Mutations in a nanobody designed against a DUF4198 domain-containing protein

Target, a DUF4198 domain-containing protein from Campylobacterales: MILIGLGSQLVAHTLWIDDNFKVHQGHMHQESLQNSKHRIAKQEIDNFLCLKDSIVKKSNGNTIAKSGCDAIFVTLHSGYYTKTPYGTKKLSKDKIKMPIESWESIESVKRLYTDNKTPYRHGLELVLRNNLSGLKVGDKARLTVYYKGKVLSGVILANGHKTIGMSDKNGHVNIKIRHKGLQNIKASYTRKGDGVKCDKIIHTTTLNFKINP

Starting nanobody: EVQLVESGGGVVQPGRSLRLSCAASGFPFRLFSMHWVRQAPGKGLEWIGNINESGRTYYNPSLKSLVTISRDDSTNTLYLQMNSLRAEDTAIYYCARDPPPIFFNYDPPFGLAYWGKGTLVTVSS

Structure prediction before any mutation:
Amino acid sequence: MILIGLGSQLVAHTLWIDDNFKVHQGHMHQESLQNSKHRIAKQEIDNFLCLKDSIVKKSNGNTIAKSGCDAIFVTLHSGYYTKTPYGTKKLSKDKIKMPIESWESIESVKRLYTDNKTPYRHGLELVLRNNLSGLKVGDKARLTVYYKGKVLSGVILANGHKTIGMSDKNGHVNIKIRHKGLQNIKASYTRKGDGVKCDKIIHTTTLNFKINP
Amino acid sequence: EVQLVESGGGVVQPGRSLRLSCAASGFPFRLFSMHWVRQAPGKGLEWIGNINESGRTYYNPSLKSLVTISRDDSTNTLYLQMNSLRAEDTAIYYCARDPPPIFFNYDPPFGLAYWGKGTLVTVSS
């Protein structure tokens, strides 16, 4: 008997931006799974944007002067994925013979270095309404979910493998801060795909901010 | 707690039909894609098919004419209808749930996060 399901580690890959403005993909908090952690190569990045005082400044590459940005917003190359009985392939639905389910993945990450309460307006986005310096463990991070600059209800939020909330009719969701250090709050919004290349379009964004001791 | 409980298995004669059920609890069933998978004695896992949240189905081509998957979101129940059963359909039948879309990439075998304990179907004269 082959035991299936012992991989009860529901490992959720996530994106984060470190203090050196490098974009990472993998497991931010799990030492035993660090083999899936890696840095995103420059050529995989669609946009690397500096957000300062509601002004967007495009950056060349993934390094910019820290003192010049309230936040950094990064988008990655999107792709098509199709689940098959034998694994997920990075191919659109129309190129797969046994397409169990298919999606286009559109991914982004925002790292806050200081307060930035203005939405970027180019996709799925989380905006922190709190002043960052006043947040500590036990407080609620007050978030607003936007899609292309408009508030969006019904968006699922997660930390690691745990769903932690859903945005309300005003796009608001409050998330309890449970640990010090770099926070990583993931949100997902699913739209209908074209039925030919994908069944659904999954927008995923991650918000990073640091809670100091 | 997520729970999936299969039922409806048992001994059945060749050529007959059988309907399996999977009772789901602990999650908003209507929002998840659901799957049926089976394992014949001494064999690996075989994917049977799925049904997504809108009711659209996809089937393993080798089984497409023999099976039908349906769901009843009002009772949180997944069904597998099997027709013209043969001895080679003897297997443990599992229902399984997709992860939420936020977790779709890079995941467990078949990308299925939660499995039932299975129900045994024995096709024998």

The site combined the target's largely nonpolar N-terminal segment, strands bearing Ile100, Trp103 and Ile202, and a charged stretch around Lys192, Asp199 and Lys200. Residues are numbered sequentially along each chain, rather than by an antibody scheme, and all mutations were in the nanobody.

All structures and binding effects were computed, so experiments might show something different. The starting nanobody could not be placed reliably on the target.

1. The first mutant combined Tyr58Asn in CDR2 with Gly111Glu in CDR3; neither original residue had assignable contacts. Predicted binding was stronger, and this became the best design so far. Asn58 hydrogen-bonded to target Lys93 and Asp199, while Glu111 only grazed target Lys83. An amide can both accept and donate hydrogen bonds, which may suit a lysine and aspartate pair, but this mutant did not separate the two mutations.

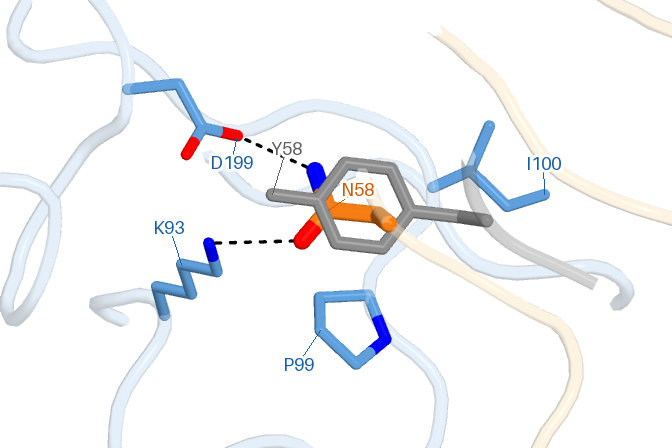
Tyr58Asn, with the old side chain in gray, the new one in orange, and target Lys93, Pro99, Ile100 and Asp199 in blue. Dashes in these pictures mark polar contacts in a single prediction; only those that persist from model to model count as bonds in the text.

2. Ser33His replaced a CDR1 serine that hydrogen-bonded to target Lys200. The mutation was predicted to be strongly deleterious and was dropped. No reliable complex emerged, but the imidazole may have been too bulky for a position suited to a small hydroxyl.

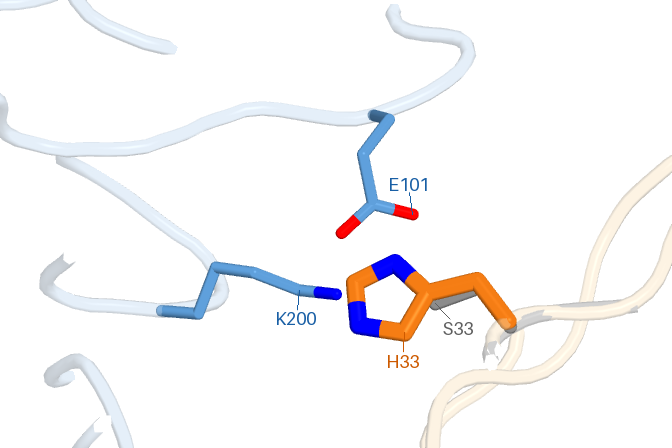
Ser33His, superimposed on the earlier complex, with target Glu101 and Lys200.

3. Arg56Lys was paired with Phe104Tyr. Arg56 in CDR2 lay against target Lys192, Gly195 and Asp199 and hydrogen-bonded to the Asp199 backbone; Phe104 in CDR3 rested on target Trp103 and Ile202. Predicted binding was much weaker, and the pair was set aside. The mutant had no dependable placement, and either mutation could have been responsible.

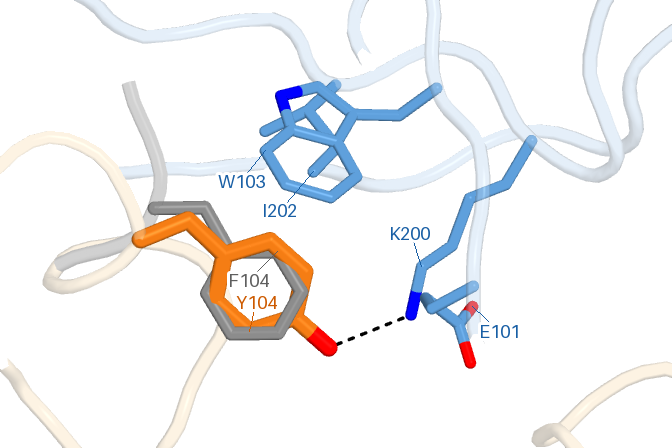
Phe104Tyr with target Glu101, Trp103, Lys200 and Ile202.

4. Asn50His altered a CDR2 residue that hydrogen-bonded to target Glu101 and the backbone of target Ile100. It was predicted to be deleterious and was not kept. The binding geometry became uncertain, perhaps because a ring could not present its polar atoms where the amide had.

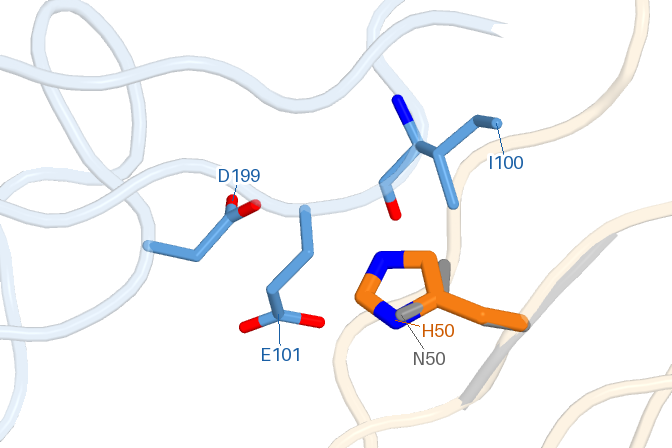
Asn50His, superimposed on the earlier complex, with target Ile100, Glu101 and Asp199.

5. Arg56Lys was next combined with Glu111Gly, changing the arginine beside target Lys192, Gly195 and Asp199 and the glutamate that brushed target Lys83. Predicted binding was much weaker, so neither was adopted. No trustworthy contacts could be read, although the mutation shared with mutant 3 cast suspicion on position 56.

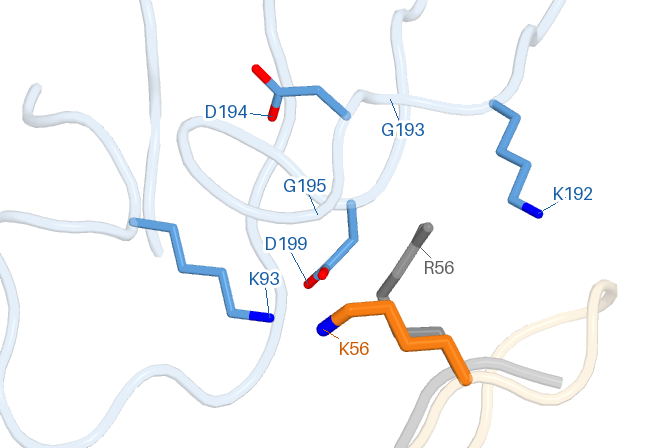
Arg56Lys, overlaid on the earlier complex, with target Lys93, Lys192 to Gly195, and Asp199.

6. Arg56Lys alone kept the positive charge of the residue that hydrogen-bonded to the target's Asp199 backbone. It was predicted to be strongly deleterious, and arginine stayed. The complex was again poorly defined, so this mutation was enough to account for mutants 3 and 5. Arginine's flat guanidinium group probably offered packing and hydrogen bonding that lysine could not, despite the like charge of target Lys192 nearby.

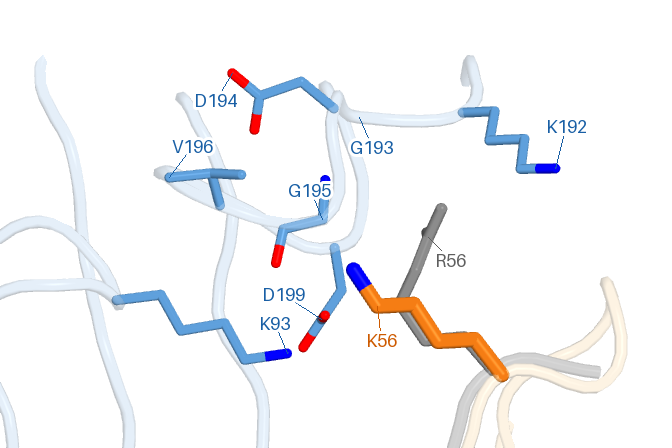
Arg56Lys, overlaid on the earlier complex, with target Lys93, Lys192 to Val196, and Asp199.

7. Phe104Ala removed the ring that lay against target Trp103 and Ile202. Predicted binding became much weaker, and the mutant was discarded. It could not be positioned with confidence; a methyl group was presumably too small to cover this hydrophobic patch.

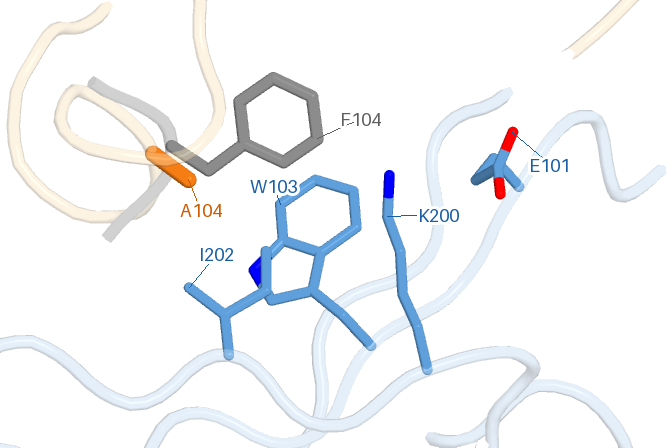
Phe104Ala with target Glu101, Trp103, Lys200 and Ile202.

8. Pro108Ser replaced a CDR3 proline in marginal contact with target Thr88. The mutation was predicted to be beneficial and joined Asn58 and Glu111 in the best design so far. Ser108 only skimmed target Gly87 and Thr88, but nanobody Val37 and Phe110 now met target Ile4. Releasing proline's backbone constraint may have let the loop settle more favorably.

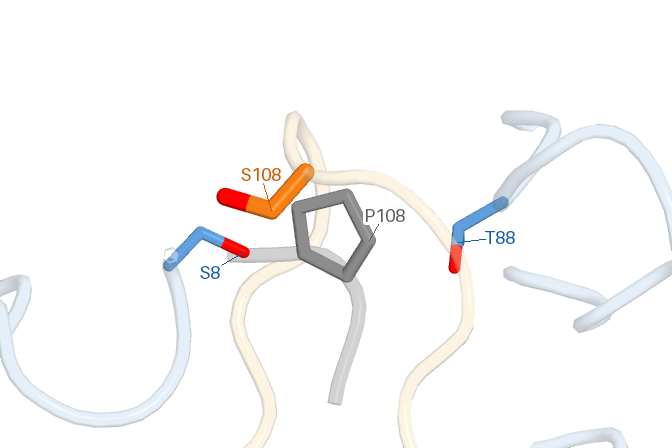
Pro108Ser with target Ser8 and Thr88.

9. Ser54Phe enlarged a CDR2 residue that touched target Lys192. Predicted binding was much stronger, making this the best design so far. Phe54 lay across target Thr190, Arg191, Lys192 and Lys200. Nanobody Leu45 and Trp47 also gained contacts with target Leu6 and Ile4, respectively, and nanobody Asn52 hydrogen-bonded to the target's Asp199 backbone. Lysine and arginine have long hydrocarbon stems, which probably gave the ring a nonpolar surface within a charged region.

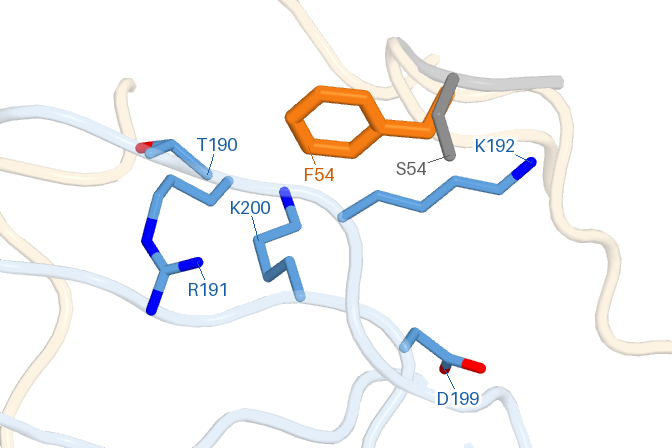
Ser54Phe with target Thr190, Arg191, Lys192, Asp199 and Lys200.

10. Asn58Met and Phe110Met were made together. Asn58 hydrogen-bonded to target Lys93, Asp199 and the Ile100 backbone; Phe110 in CDR3 contacted target Ile4, Lys83 and Ile100 and shared a backbone hydrogen bond with target Gly5. The pair was predicted to be strongly deleterious and was rejected. Met58 touched target Lys93 and Pro99, and Met110 touched target Ile4 and Gly5, but neither retained its position's hydrogen bonds. Lost polar bonds, lost aromatic packing or both could explain the result.

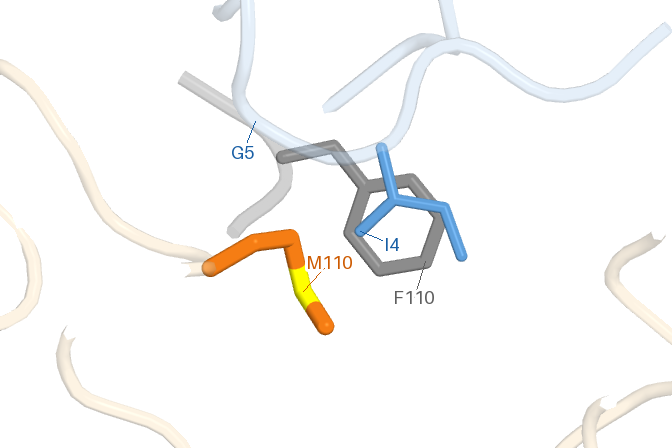
Phe110Met, with the earlier nanobody superimposed on the new complex, beside target Ile4 and Gly5.

11. Phe54Asp and Arg56Trp changed the ring spanning target Thr190 to Lys192 and Lys200, and the arginine now lying along target Lys192, Asp194, Gly195 and Asp199. Predicted binding was much weaker, and both were left behind. Trp56 preserved the arginine's packing and its hydrogen bond to the target's Gly193 backbone, whereas Asp54 reached only target Lys192. Some CDR3 contacts also disappeared. Loss of the Phe54 ring was a plausible cause, though its effect was not isolated.

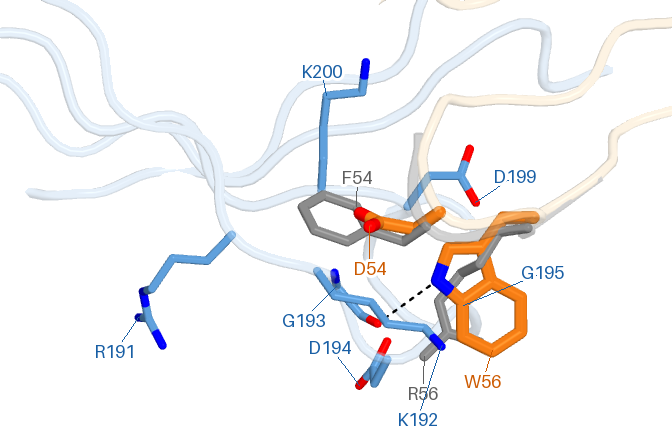
Arg56Trp and Phe54Asp with target Arg191 to Gly195, Asp199 and Lys200.

12. Phe104Tyr, this time alone, added a hydroxyl to the ring contacting target Glu101, Trp103 and Ile202. It was predicted to be neutral, so phenylalanine remained. Tyr104 kept those contacts and hydrogen-bonded to target Lys200. The ring seemed to matter most, with the new bond perhaps only repaying the cost of removing water from the hydroxyl.

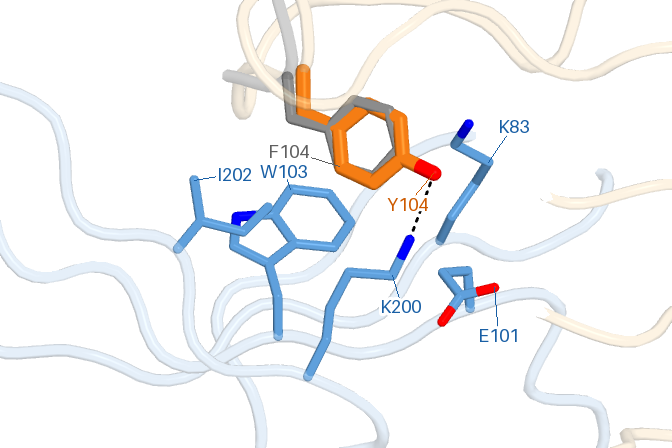
Phe104Tyr with target Lys83, Glu101, Trp103, Lys200 and Ile202.

13. Asn52Tyr replaced the CDR2 asparagine that hydrogen-bonded to the backbone of target Asp199. Predicted binding was much weaker, and asparagine was retained. Tyr52 contacted target Glu101, Asp199 and Lys200, with hydrogen bonds to target Asp199 and the Ser102 backbone. However, nanobody Asn50 lost its bond to target Ile100, and nanobody Phe54 lost target Thr190 and Arg191. The larger residue apparently made its contacts at its neighbors' expense.

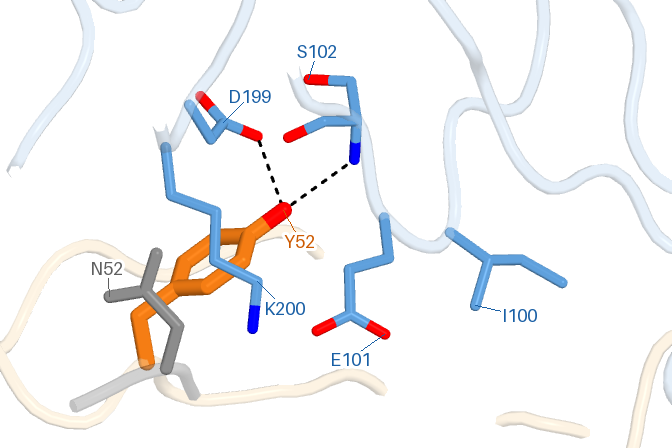
Asn52Tyr with target Ile100, Glu101, Ser102, Asp199 and Lys200.

14. Pro101Ser changed a CDR3 proline resting on target Ile202. Predicted binding was essentially unchanged, and the mutation was not carried forward. Ser101 kept that contact and hydrogen-bonded to target Lys200. Nearby CDR3 residues gained packing, but nanobody Leu112 lost its backbone bond to target Gly7, so gains and losses may have cancelled.

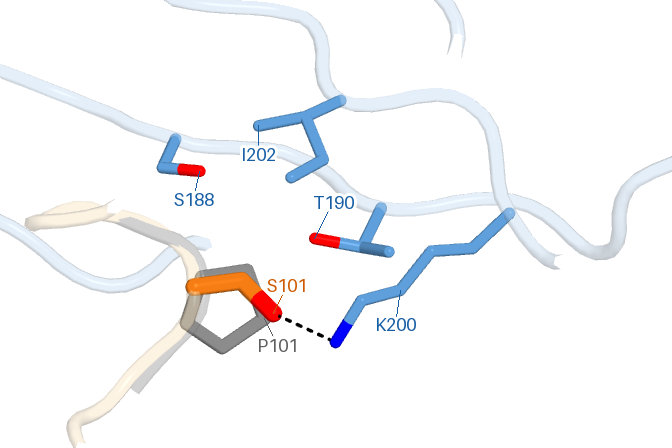
Pro101Ser with target Ser188, Thr190, Lys200 and Ile202.

15. Phe54Leu and Phe110Trp altered two rings, the first on target Thr190 to Lys192 and Lys200, the second on target Ile4, Lys83 and Ile100. The combination was predicted to be deleterious and was dropped. Leu54 reached only target Arg191 and Lys192, while Trp110 kept the old contacts and added target Ile2. The contacts that nanobody Leu45, Trp47 and Asn52 had gained in mutant 9 were lost. Reduced coverage at position 54 or crowding at 110 could have been responsible.

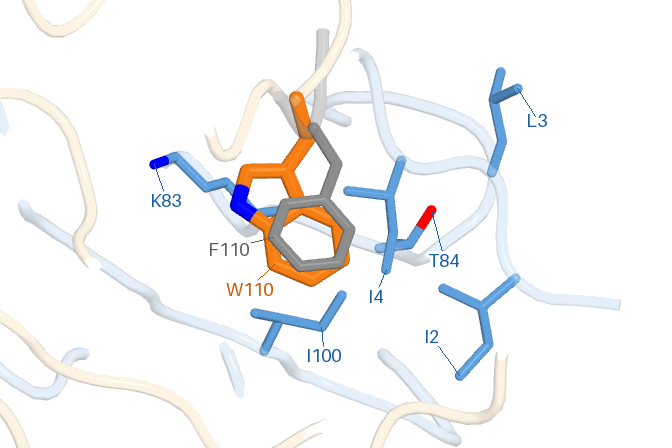
Phe110Trp with target Ile2, Leu3, Ile4, Lys83, Thr84 and Ile100.

16. Ala113Pro replaced a CDR3 alanine that lightly touched target Gly7 and Ser8. It was predicted to be neutral, and alanine stayed. Pro113 made no persistent contact, and nanobody Pro99 and Leu112 lost their interactions with target Leu10 and Gly7, respectively. Those interactions may have contributed little.

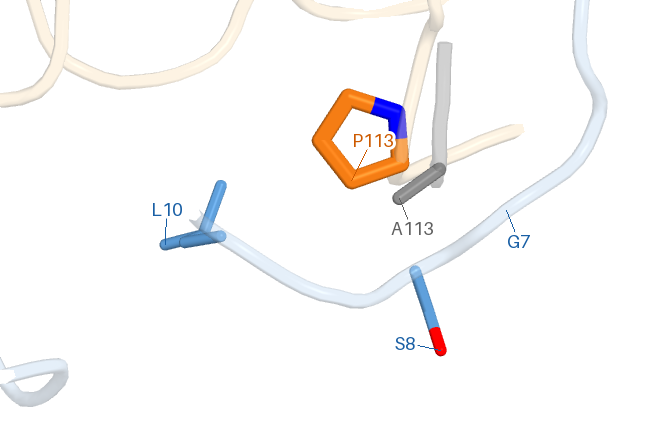
Ala113Pro with target Gly7, Ser8 and Leu10.

17. Phe104Glu put a carboxylate in place of the ring on target Glu101, Trp103 and Ile202. Predicted binding was weaker, and the mutant was set aside. Glu104 lost that packing and sat near target Glu107, where repulsion probably added to the cost. Together with the alanine and tyrosine mutants, this suggested a preference for an aromatic ring.

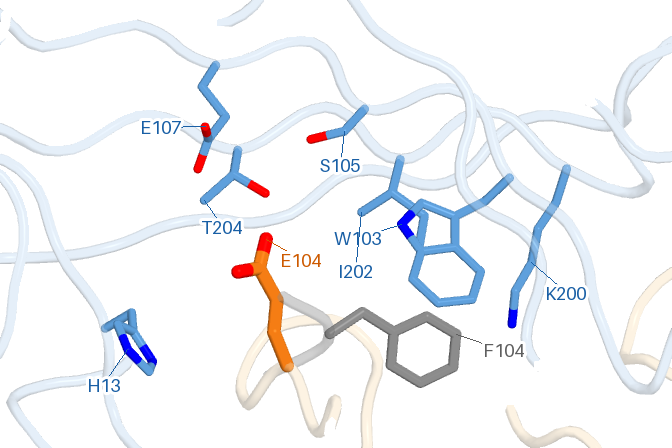
Phe104Glu with target His13, Trp103, Glu107, Lys200 and Ile202.

18. Leu31Phe enlarged a CDR1 residue that just reached target Ile156. Predicted binding was about the same, so leucine was kept. Phe31 found no lasting partner, consistent with a position at the edge of the interface. Some packing shifted elsewhere without an evident net effect.

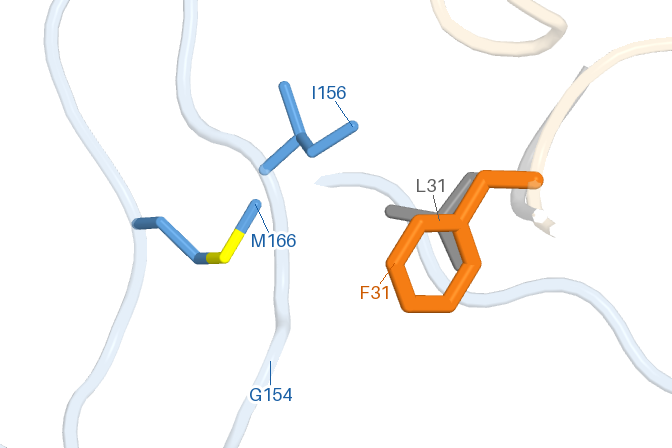
Leu31Phe with target Gly154, Ile156 and Met166.

The best design overall was mutant 9, carrying Ser54Phe, Tyr58Asn, Pro108Ser and Gly111Glu. Its predicted binding was much stronger than that of the starting nanobody, and its interface was modeled with confidence.

Final nanobody: EVQLVESGGGVVQPGRSLRLSCAASGFPFRLFSMHWVRQAPGKGLEWIGNINEFGRTNYNPSLKSLVTISRDDSTNTLYLQMNSLRAEDTAIYYCARDPPPIFFNYDSPFELAYWGKGTLVTVSS

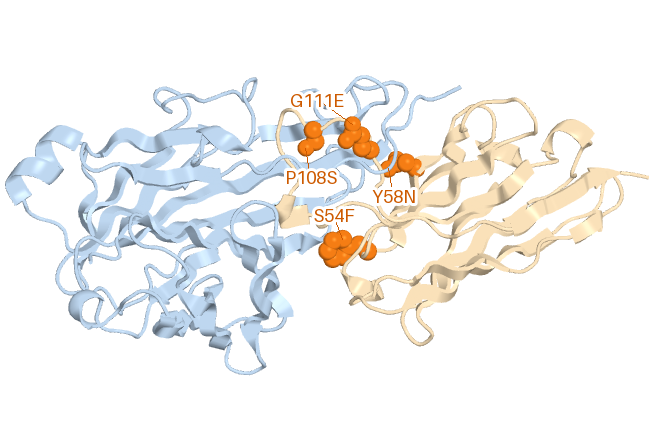
The final complex, with the target in pale blue, the nanobody in pale orange and the side chains that differ from the start as orange spheres.

Against the target's charged stretch, the predictions favored an aromatic ring at nanobody position 54 and arginine at 56, supported by compact hydrogen-bonding residues: Ser33, Asn50, Asn52 and Asn58, the last changed only alongside other mutations. In CDR3 they favored phenylalanine or tyrosine at 104, over target Trp103 and Ile202, and serine rather than proline at 108. The target's N-terminal segment was held in the model by nanobody Phe110, Glu111 and Leu112 and by the hydrophobic framework residues Val37, Leu45, Trp47 and Trp115, although their separate contributions were not established.

The predictions disfavored bulky rings at nanobody positions 33, 50 and 52, lysine at 56, and a small or acidic residue at 104. The substitutions tried at 31, 101 and 113 were tolerated but offered no advantage, and an added hydrogen bond was not by itself a sign of stronger predicted binding.